# Fitting a helical minibinder to a cyanobacterial DUF2996 protein

The starting design is a 64-residue minibinder made of two helices and a short connecting loop, rich in glutamate at one end and arginine at the other. Its target is a DUF2996 domain-containing protein from Cyanobacteriota, and the modelling finds no dependable way to seat one on the other. All structures and binding changes here are computational predictions, with no measurement to confirm them.

The target sequence, which may be one domain of the protein: MSETPETAAKRPVKEKAPALEDLPFAEFVGQHFVPKLGTALQEAGATDAVVELQDLAVQGRWGSYRFAVYFAKPELNAQKAFACGPRDRTLGTLEPFLIDERKITLDLLVFGVVQRLNAQKWLTIN

The starting binder: MSEEEEEEEEEFFREMMELYQYIIDNARKNGYDDEEIEELARMMIRHFRRMYRRFLRRRRRRRQ

Co-folded model of the target and the binder:
Amino acid sequence: MSETPETAAKRPVKEKAPALEDLPFAEFVGQHFVPKLGTALQEAGATDAVVELQDLAVQGRWGSYRFAVYFAKPELNAQKAFACGPRDRTLGTLEPFLIDERKITLDLLVFGVVQRLNAQKWLTIN
Amino acid sequence: MSEEEEEEEEEFFREMMELYQYIIDNARKNGYDDEEIEELARMMIRHFRRMYRRFLRRRRRRRQ
């Protein structure tokens, strides 16, 4: 049933299409960030990449390598750290991740991981 | 240092400690032993220094 235009004028209009980033943390990360990151890694040559969310860590592995994005709390704007290294070792790097960004988007998260892995030469297959 | 700056710094430290505690807890779940945790802790010290320098730079820019 259609409504008259004047009905909309009496209430605050919730015109925002919900951005994916407005979803609860676990839902956004599990349903969008993890799958899109997995796809992006596979397209970059890590065809056996597996990405998963474990509480506040987005973790991935492929071949002999792994990475993690750690969040301080279940919020996209929380302090974040990026780690990567050989899959069978505990040590690698631990770096600030997207700490200069005030608005964290899905594309920025995915791009940030791929760029970090590429810059450290972990993604050398095309 | 103003009370506002002290509160901001305390929140920064608290959030960083929460992050590092979570990373340690995650590492233990993944089978890290004490030597491995100690090495991770050394990486955390370097990471914290970088984060704190950035925190200070951001605070200085707001003063300008």

Each variant carries one or more replacements in the binder and is compared with the incumbent, the best design up to that point.

## The two helices and their connecting loop

The first variant, I23E+E39Y+R50I, puts a charge into helix 1 and takes two out of helix 2. Without a settled pose, none of the old residues has a known partner. The variant is dropped, as it is predicted to bind the target worse. Its placement is also uncertain, so contacts cannot single out a cause.

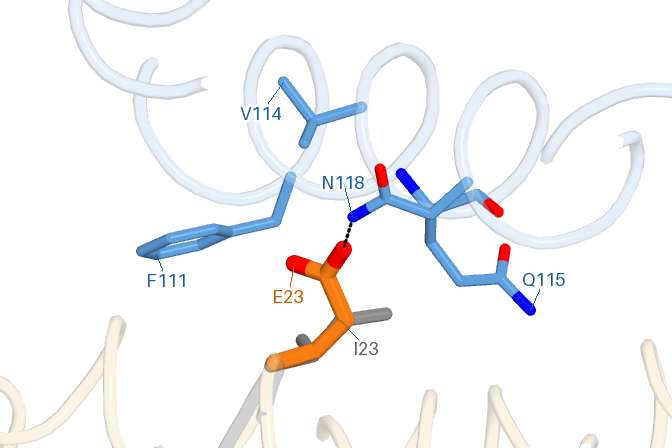
I23E, with the old binder laid onto the new pose near target Phe111, Val114, Gln115 and Asn118; the old side chain is gray, the new one orange and the target's residues blue. Throughout, dashed lines are the polar contacts of just the one model drawn; the description keeps to bonds found in a majority of the models.

N26D+Y32R+R58K changes one residue each in helix 1, the loop and helix 2, all without established contacts. Probably, it leaves the binder holding the target about as tightly as before. No clear pose emerges, and the result could mean either three unimportant replacements or effects that cancel.

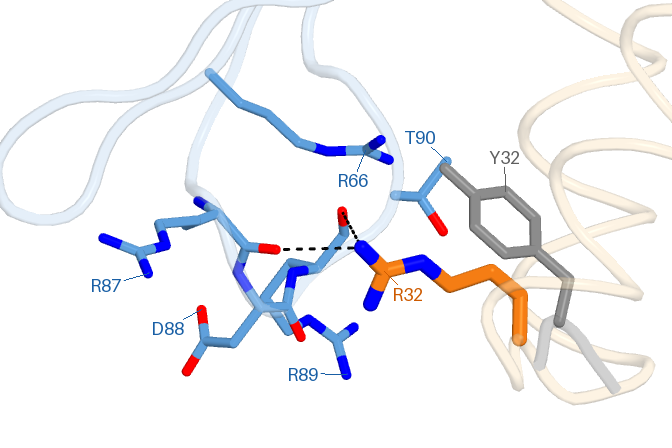
Y32R beside target Arg66, Arg87, Asp88, Arg89 and Thr90.

N26R exchanges the small, neutral Asn26 of helix 1, whose partners are unknown, for a long, positive side chain. The predicted binding outcome against the incumbent is a wash. Arginine can form salt bridges, but it gives this binder no definite site.

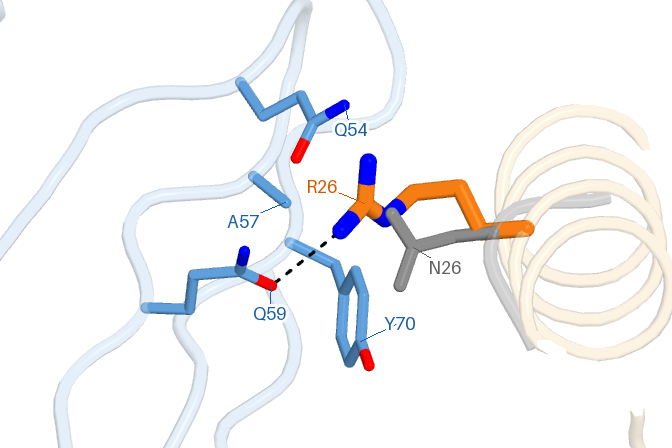
N26R with target Gln54, Ala57, Gln59 and Tyr70.

One turn along, N30Q lengthens the binder's Asn30, also without an assigned partner, by one methylene. The change does not appreciably alter the computed affinity. The amide has more reach, but the binder's position remains unresolved.

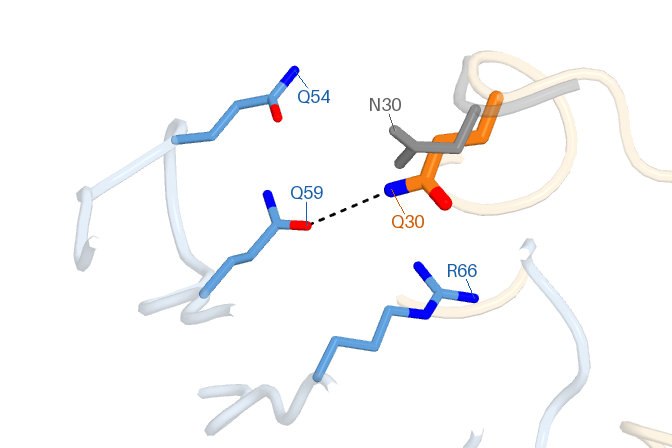
N30Q near target Gln54, Gln59 and Arg66.

H47F replaces the polar ring of His47 in helix 2, again with no reliable contacts, by a hydrophobic one. It is expected to leave the complex essentially unchanged. The extra nonpolar surface does not settle the pose.

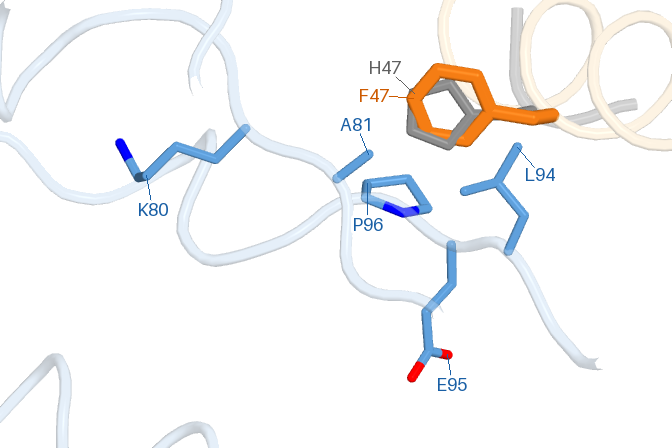
H47F alongside target Lys80, Ala81, Leu94, Glu95 and Pro96.

K29H trades the flexible, positive Lys29, late in helix 1 and without a known partner, for a shorter, mostly neutral ring. The prediction is no gain and no loss. With both designs poorly placed, this says little about what the position prefers.

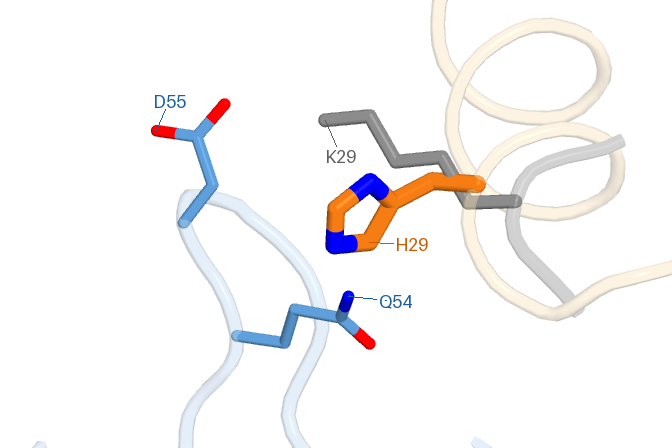
K29H next to target Gln54 and Asp55.

Y32Q removes the aromatic ring of the binder's loop residue Tyr32, which has no trustworthy contacts to lose. The binder probably holds the target much as it did. It still lacks a defined pose, and the starting design remains the incumbent.

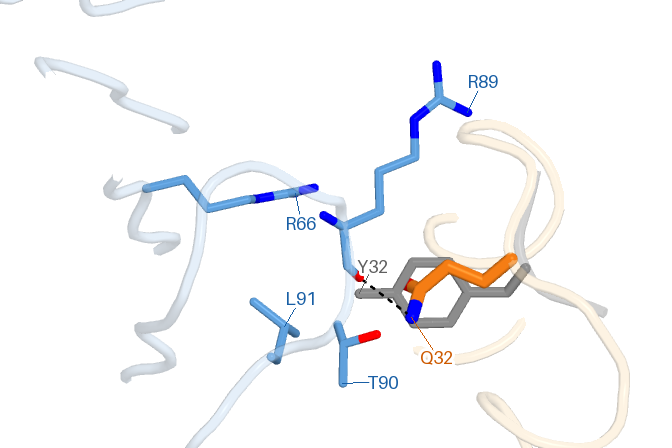
Y32Q with target Arg66, Arg89, Thr90 and Leu91.

## The middle of helix 1

I23R puts a positive charge in place of the binder's hydrophobic Ile23, whose partners are undetermined. Measured against the incumbent's prediction, the computed outcome is a loss. There is no firm pose to inspect, but both variants with a charge here fare worse, which suggests that the position needs a nonpolar side chain, for folding or for binding.

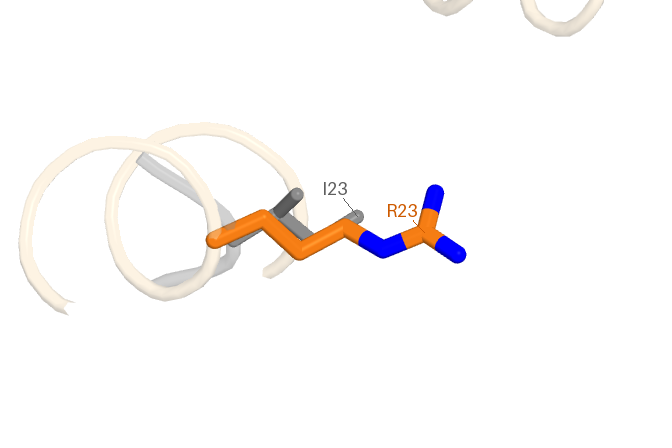
I23R, with the old binder laid onto the new pose and no target residue close enough to be drawn.

L19E makes Leu19 acidic, one turn earlier on the same helical face and likewise without assigned contacts. The change lowers the predicted affinity, and the pose stays uncertain. A plausible reading is that binder positions 19 and 23 form a hydrophobic stripe that tolerates charge poorly.

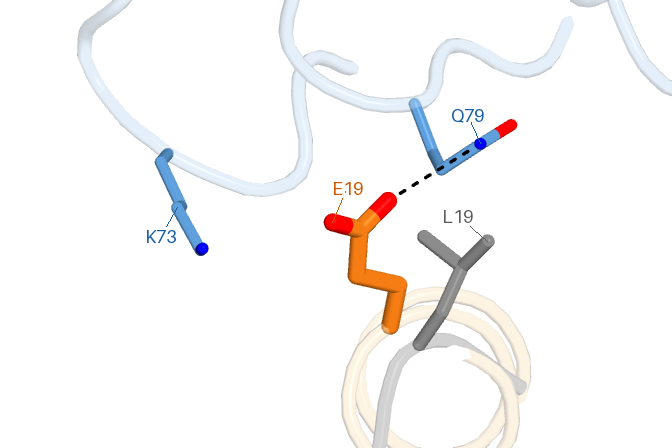
L19E near target Lys73 and Gln79, with the old binder laid onto the new pose.

N26D on its own turns the amide of Asn26, with no established partner, into a carboxylate of similar size. It is expected to strengthen the complex, and it becomes the incumbent. The binder now has a credible pose, with Asp26 hydrogen bonding to Gln59 and Tyr70 on the target's strands and resting against that tyrosine.

A carboxylate is a strong hydrogen-bond acceptor, which may let it anchor the helix where asparagine and arginine do not. The same replacement brings no gain in N26D+Y32R+R58K, so one or both of its companions there presumably offset it.

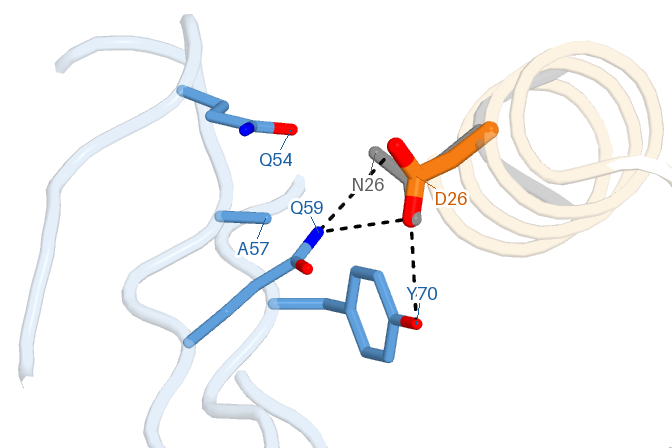
N26D among target Gln54, Ala57, Gln59 and Tyr70.

## The flanks of the interface

E15Q+N30Q+H47L alters three separate spots. The binder's Glu15 lies against target Ala72 and Gln79 and hydrogen bonds to the Gln79 backbone, while Asn30 makes no lasting contact. Binder His47 touches target Ala81, Leu94, Glu95 and Pro96 and hydrogen bonds to the Glu95 backbone. The variant is a keeper, predicted to bind far better, and all three replacements carry forward.

Gln15 keeps the old contacts and adds target Lys73. Gln30 meets target Asp88 and hydrogen bonds with Arg89 and Thr90, including their backbones. Leu47 gives up the hydrogen bond and Ala81 but stays on target Leu94, Glu95 and Pro96, a partly nonpolar patch that plausibly suits leucine.

The wider fit shifts too. Binder Phe12, Glu18 and Ile23 gain contact with target Gln79, Ala72 and Leu91, respectively. Binder Asp26 loses its bond to target Gln59, Tyr32 its bond to target Arg66, and Met43 its contact with target Leu91. No single replacement can take the credit: N30Q is neutral alone in the starting design, and the other two are not tried separately.

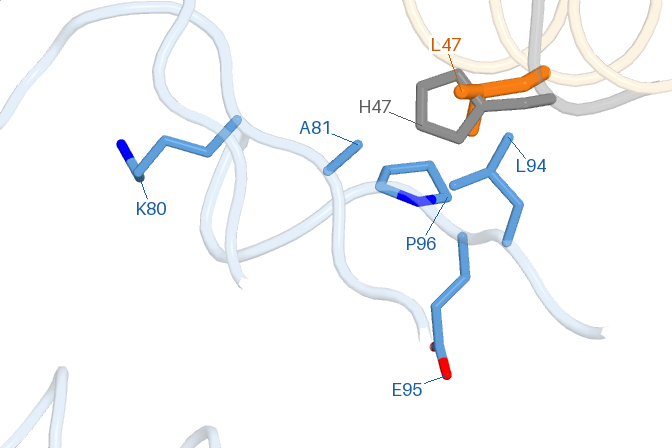
H47L beside target Lys80, Ala81, Leu94, Glu95 and Pro96.

R61E reverses the charge of Arg61, near the end of helix 2, which has no persistent contact with the target. Probably, the binder holds on about as tightly, so the incumbent stays. Glu61 makes no regular contact either, suggesting that this position lies outside the interface.

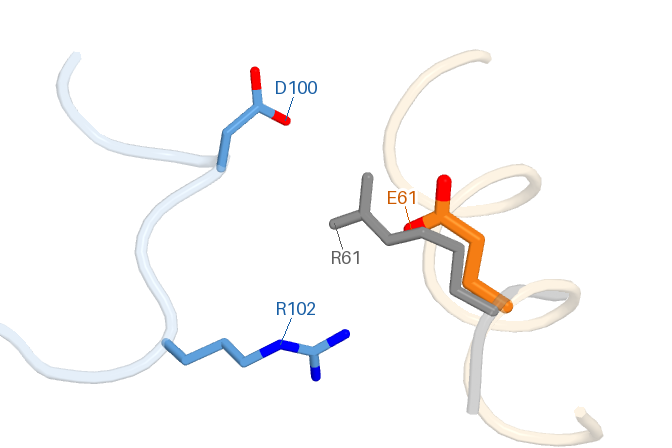
R61E with target Asp100 and Arg102.

I23W+Q30I+L47I replaces three contacting residues. Binder Ile23 sits against target Tyr70, Leu91 and Leu94, Gln30 engages the target loop from Asp88 to Thr90, and Leu47 covers target Leu94 through Pro96. The predicted outcome relative to the incumbent is a large loss, and the pose is no longer reliable. Tryptophan may be too bulky, isoleucine at 30 cannot make side-chain hydrogen bonds, and branching near the backbone at 47 may spoil the fit. The variant cannot separate these possibilities.

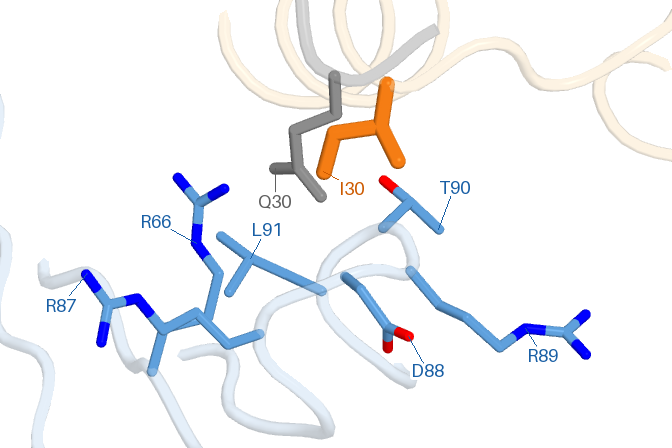
Q30I near target Arg66 and the stretch from Arg87 to Leu91.

## Helix 1 along the target's strands and loops

Q15N shortens the binder's Gln15, which touches target Ala72, Lys73 and Gln79 and hydrogen bonds to the Gln79 backbone. The change sharply decreases the predicted affinity. Asn15 retains only Ala72. Binder Glu18 loses target Ala72 and Leu19 loses target Phe71 and Gln79, although binder Arg54 gains a hydrogen bond to the backbone of target Ile99.

Length is the likely issue. Glutamate and glutamine both reach the target's Gln79 backbone, whereas asparagine, one carbon shorter, apparently cannot, and the neighboring contacts loosen with it.

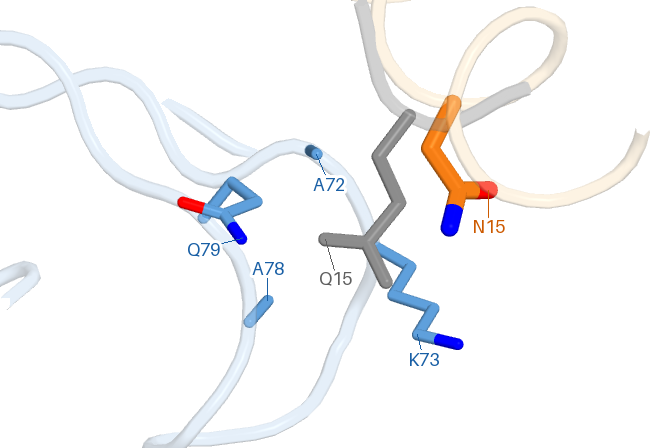
Q15N with target Ala72, Lys73, Ala78 and Gln79.

Q15A+D26R+Y32L removes that same glutamine along with two other contacts. In the incumbent, Asp26 forms a salt bridge with target Arg66 and both touches and hydrogen bonds to target Tyr70. Binder Tyr32 rests on target Arg89 and Leu91 and hydrogen bonds to the Leu91 backbone. The variant is expected to weaken the complex greatly, and it has no dependable pose. Alanine and leucine lack polar side-chain groups, and arginine at 26 would face another positive charge. Any of these could contribute.

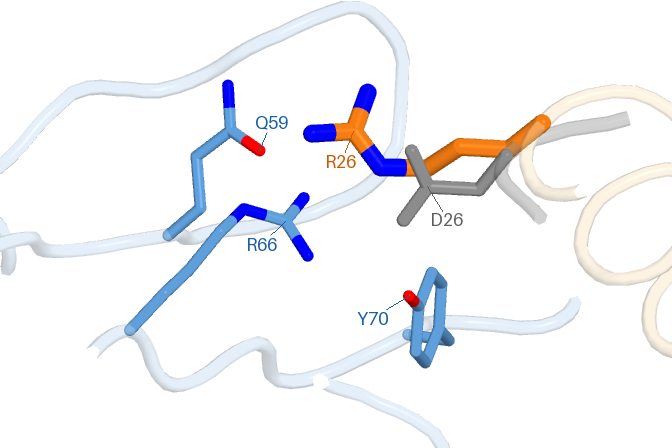
D26R near target Gln59, Arg66 and Tyr70, with the variant laid onto the earlier design's pose.

F12K puts lysine in place of the binder's Phe12, which leans on target Gln79. This variant is dropped, with far worse predicted binding and no clear placement. The lost contact alone hardly explains so large an effect. The ring may also help hold the binder's helices together, a job poorly suited to lysine.

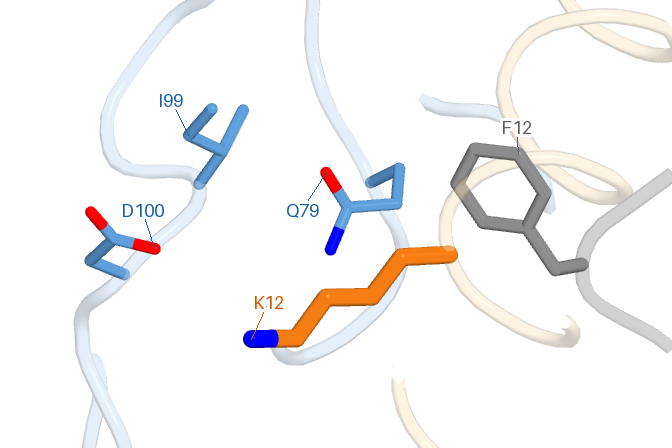
F12K beside target Gln79, Ile99 and Asp100.

Y22L shrinks the binder's Tyr22, which touches target Asp55, Leu56, Ala57 and Tyr70 and hydrogen bonds to the backbones of target Gln54, Leu56 and Ala57. Probably, it leaves the binder gripping the target more tightly, and it becomes the incumbent. Leu22 touches only target Leu56 and Tyr70, while binder Lys29 gains a salt bridge with target Asp55.

Leucine may fit this hydrophobic spot more comfortably, sparing the cost of burying a hydroxyl and letting the lysine approach its partner. A longer set of contacts does not necessarily mean better predicted binding.

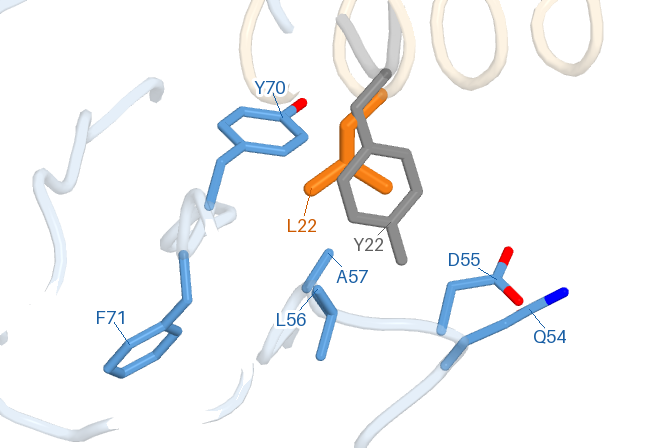
Y22L among target Gln54, Asp55, Leu56, Ala57, Tyr70 and Phe71.

## The whole interface

The best design overall is E15Q+Y22L+N26D+N30Q+H47L. It has a well-defined modelled interface and is predicted to bind far better than the start.

Its sequence: MSEEEEEEEEEFFRQMMELYQLIIDDARKQGYDDEEIEELARMMIRLFRRMYRRFLRRRRRRRQ

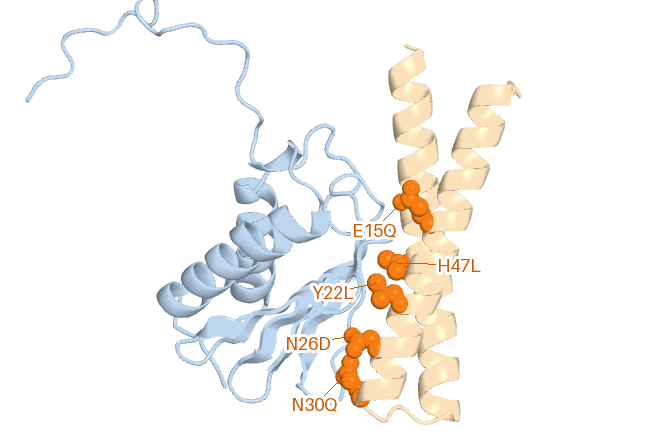
The whole final complex, with the target pale blue, the binder pale orange and the side chains that differ from the start as orange spheres.

## What this target wants

The predictions favor a nonpolar stripe on helix 1. Binder Leu19, Leu22 and Ile23 surround target Tyr70 and between them reach target Leu56, Phe71, Leu91 and Leu94, while binder Phe12 lies against target Gln79.

Polar anchors border that stripe. Binder position 15 favors a side chain long enough to hydrogen bond to the target's Gln79 backbone, and position 26 favors aspartate, facing target Arg66 and Tyr70. Binder Gln30 and Tyr32 hold the target loop from Asp88 to Leu91, and Leu47 covers target Leu94 through Pro96, though their individual worth is less certain. Modelled salt bridges line the edges, joining binder Glu11, Lys29, Glu36 and Arg54 to target Lys73, Asp55, Arg89 and Asp100, respectively.

The predictions argue against lysine at binder position 12, glutamate at 19, charge at 23 and a shortened side chain at 15, and they prefer leucine to tyrosine at 22. Tryptophan at 23, isoleucine at 30 or 47, arginine at 26 and leucine at 32 deserve caution, though their predicted losses come only in combinations. Reversing the charge at position 61, away from the contacts, makes little predicted difference.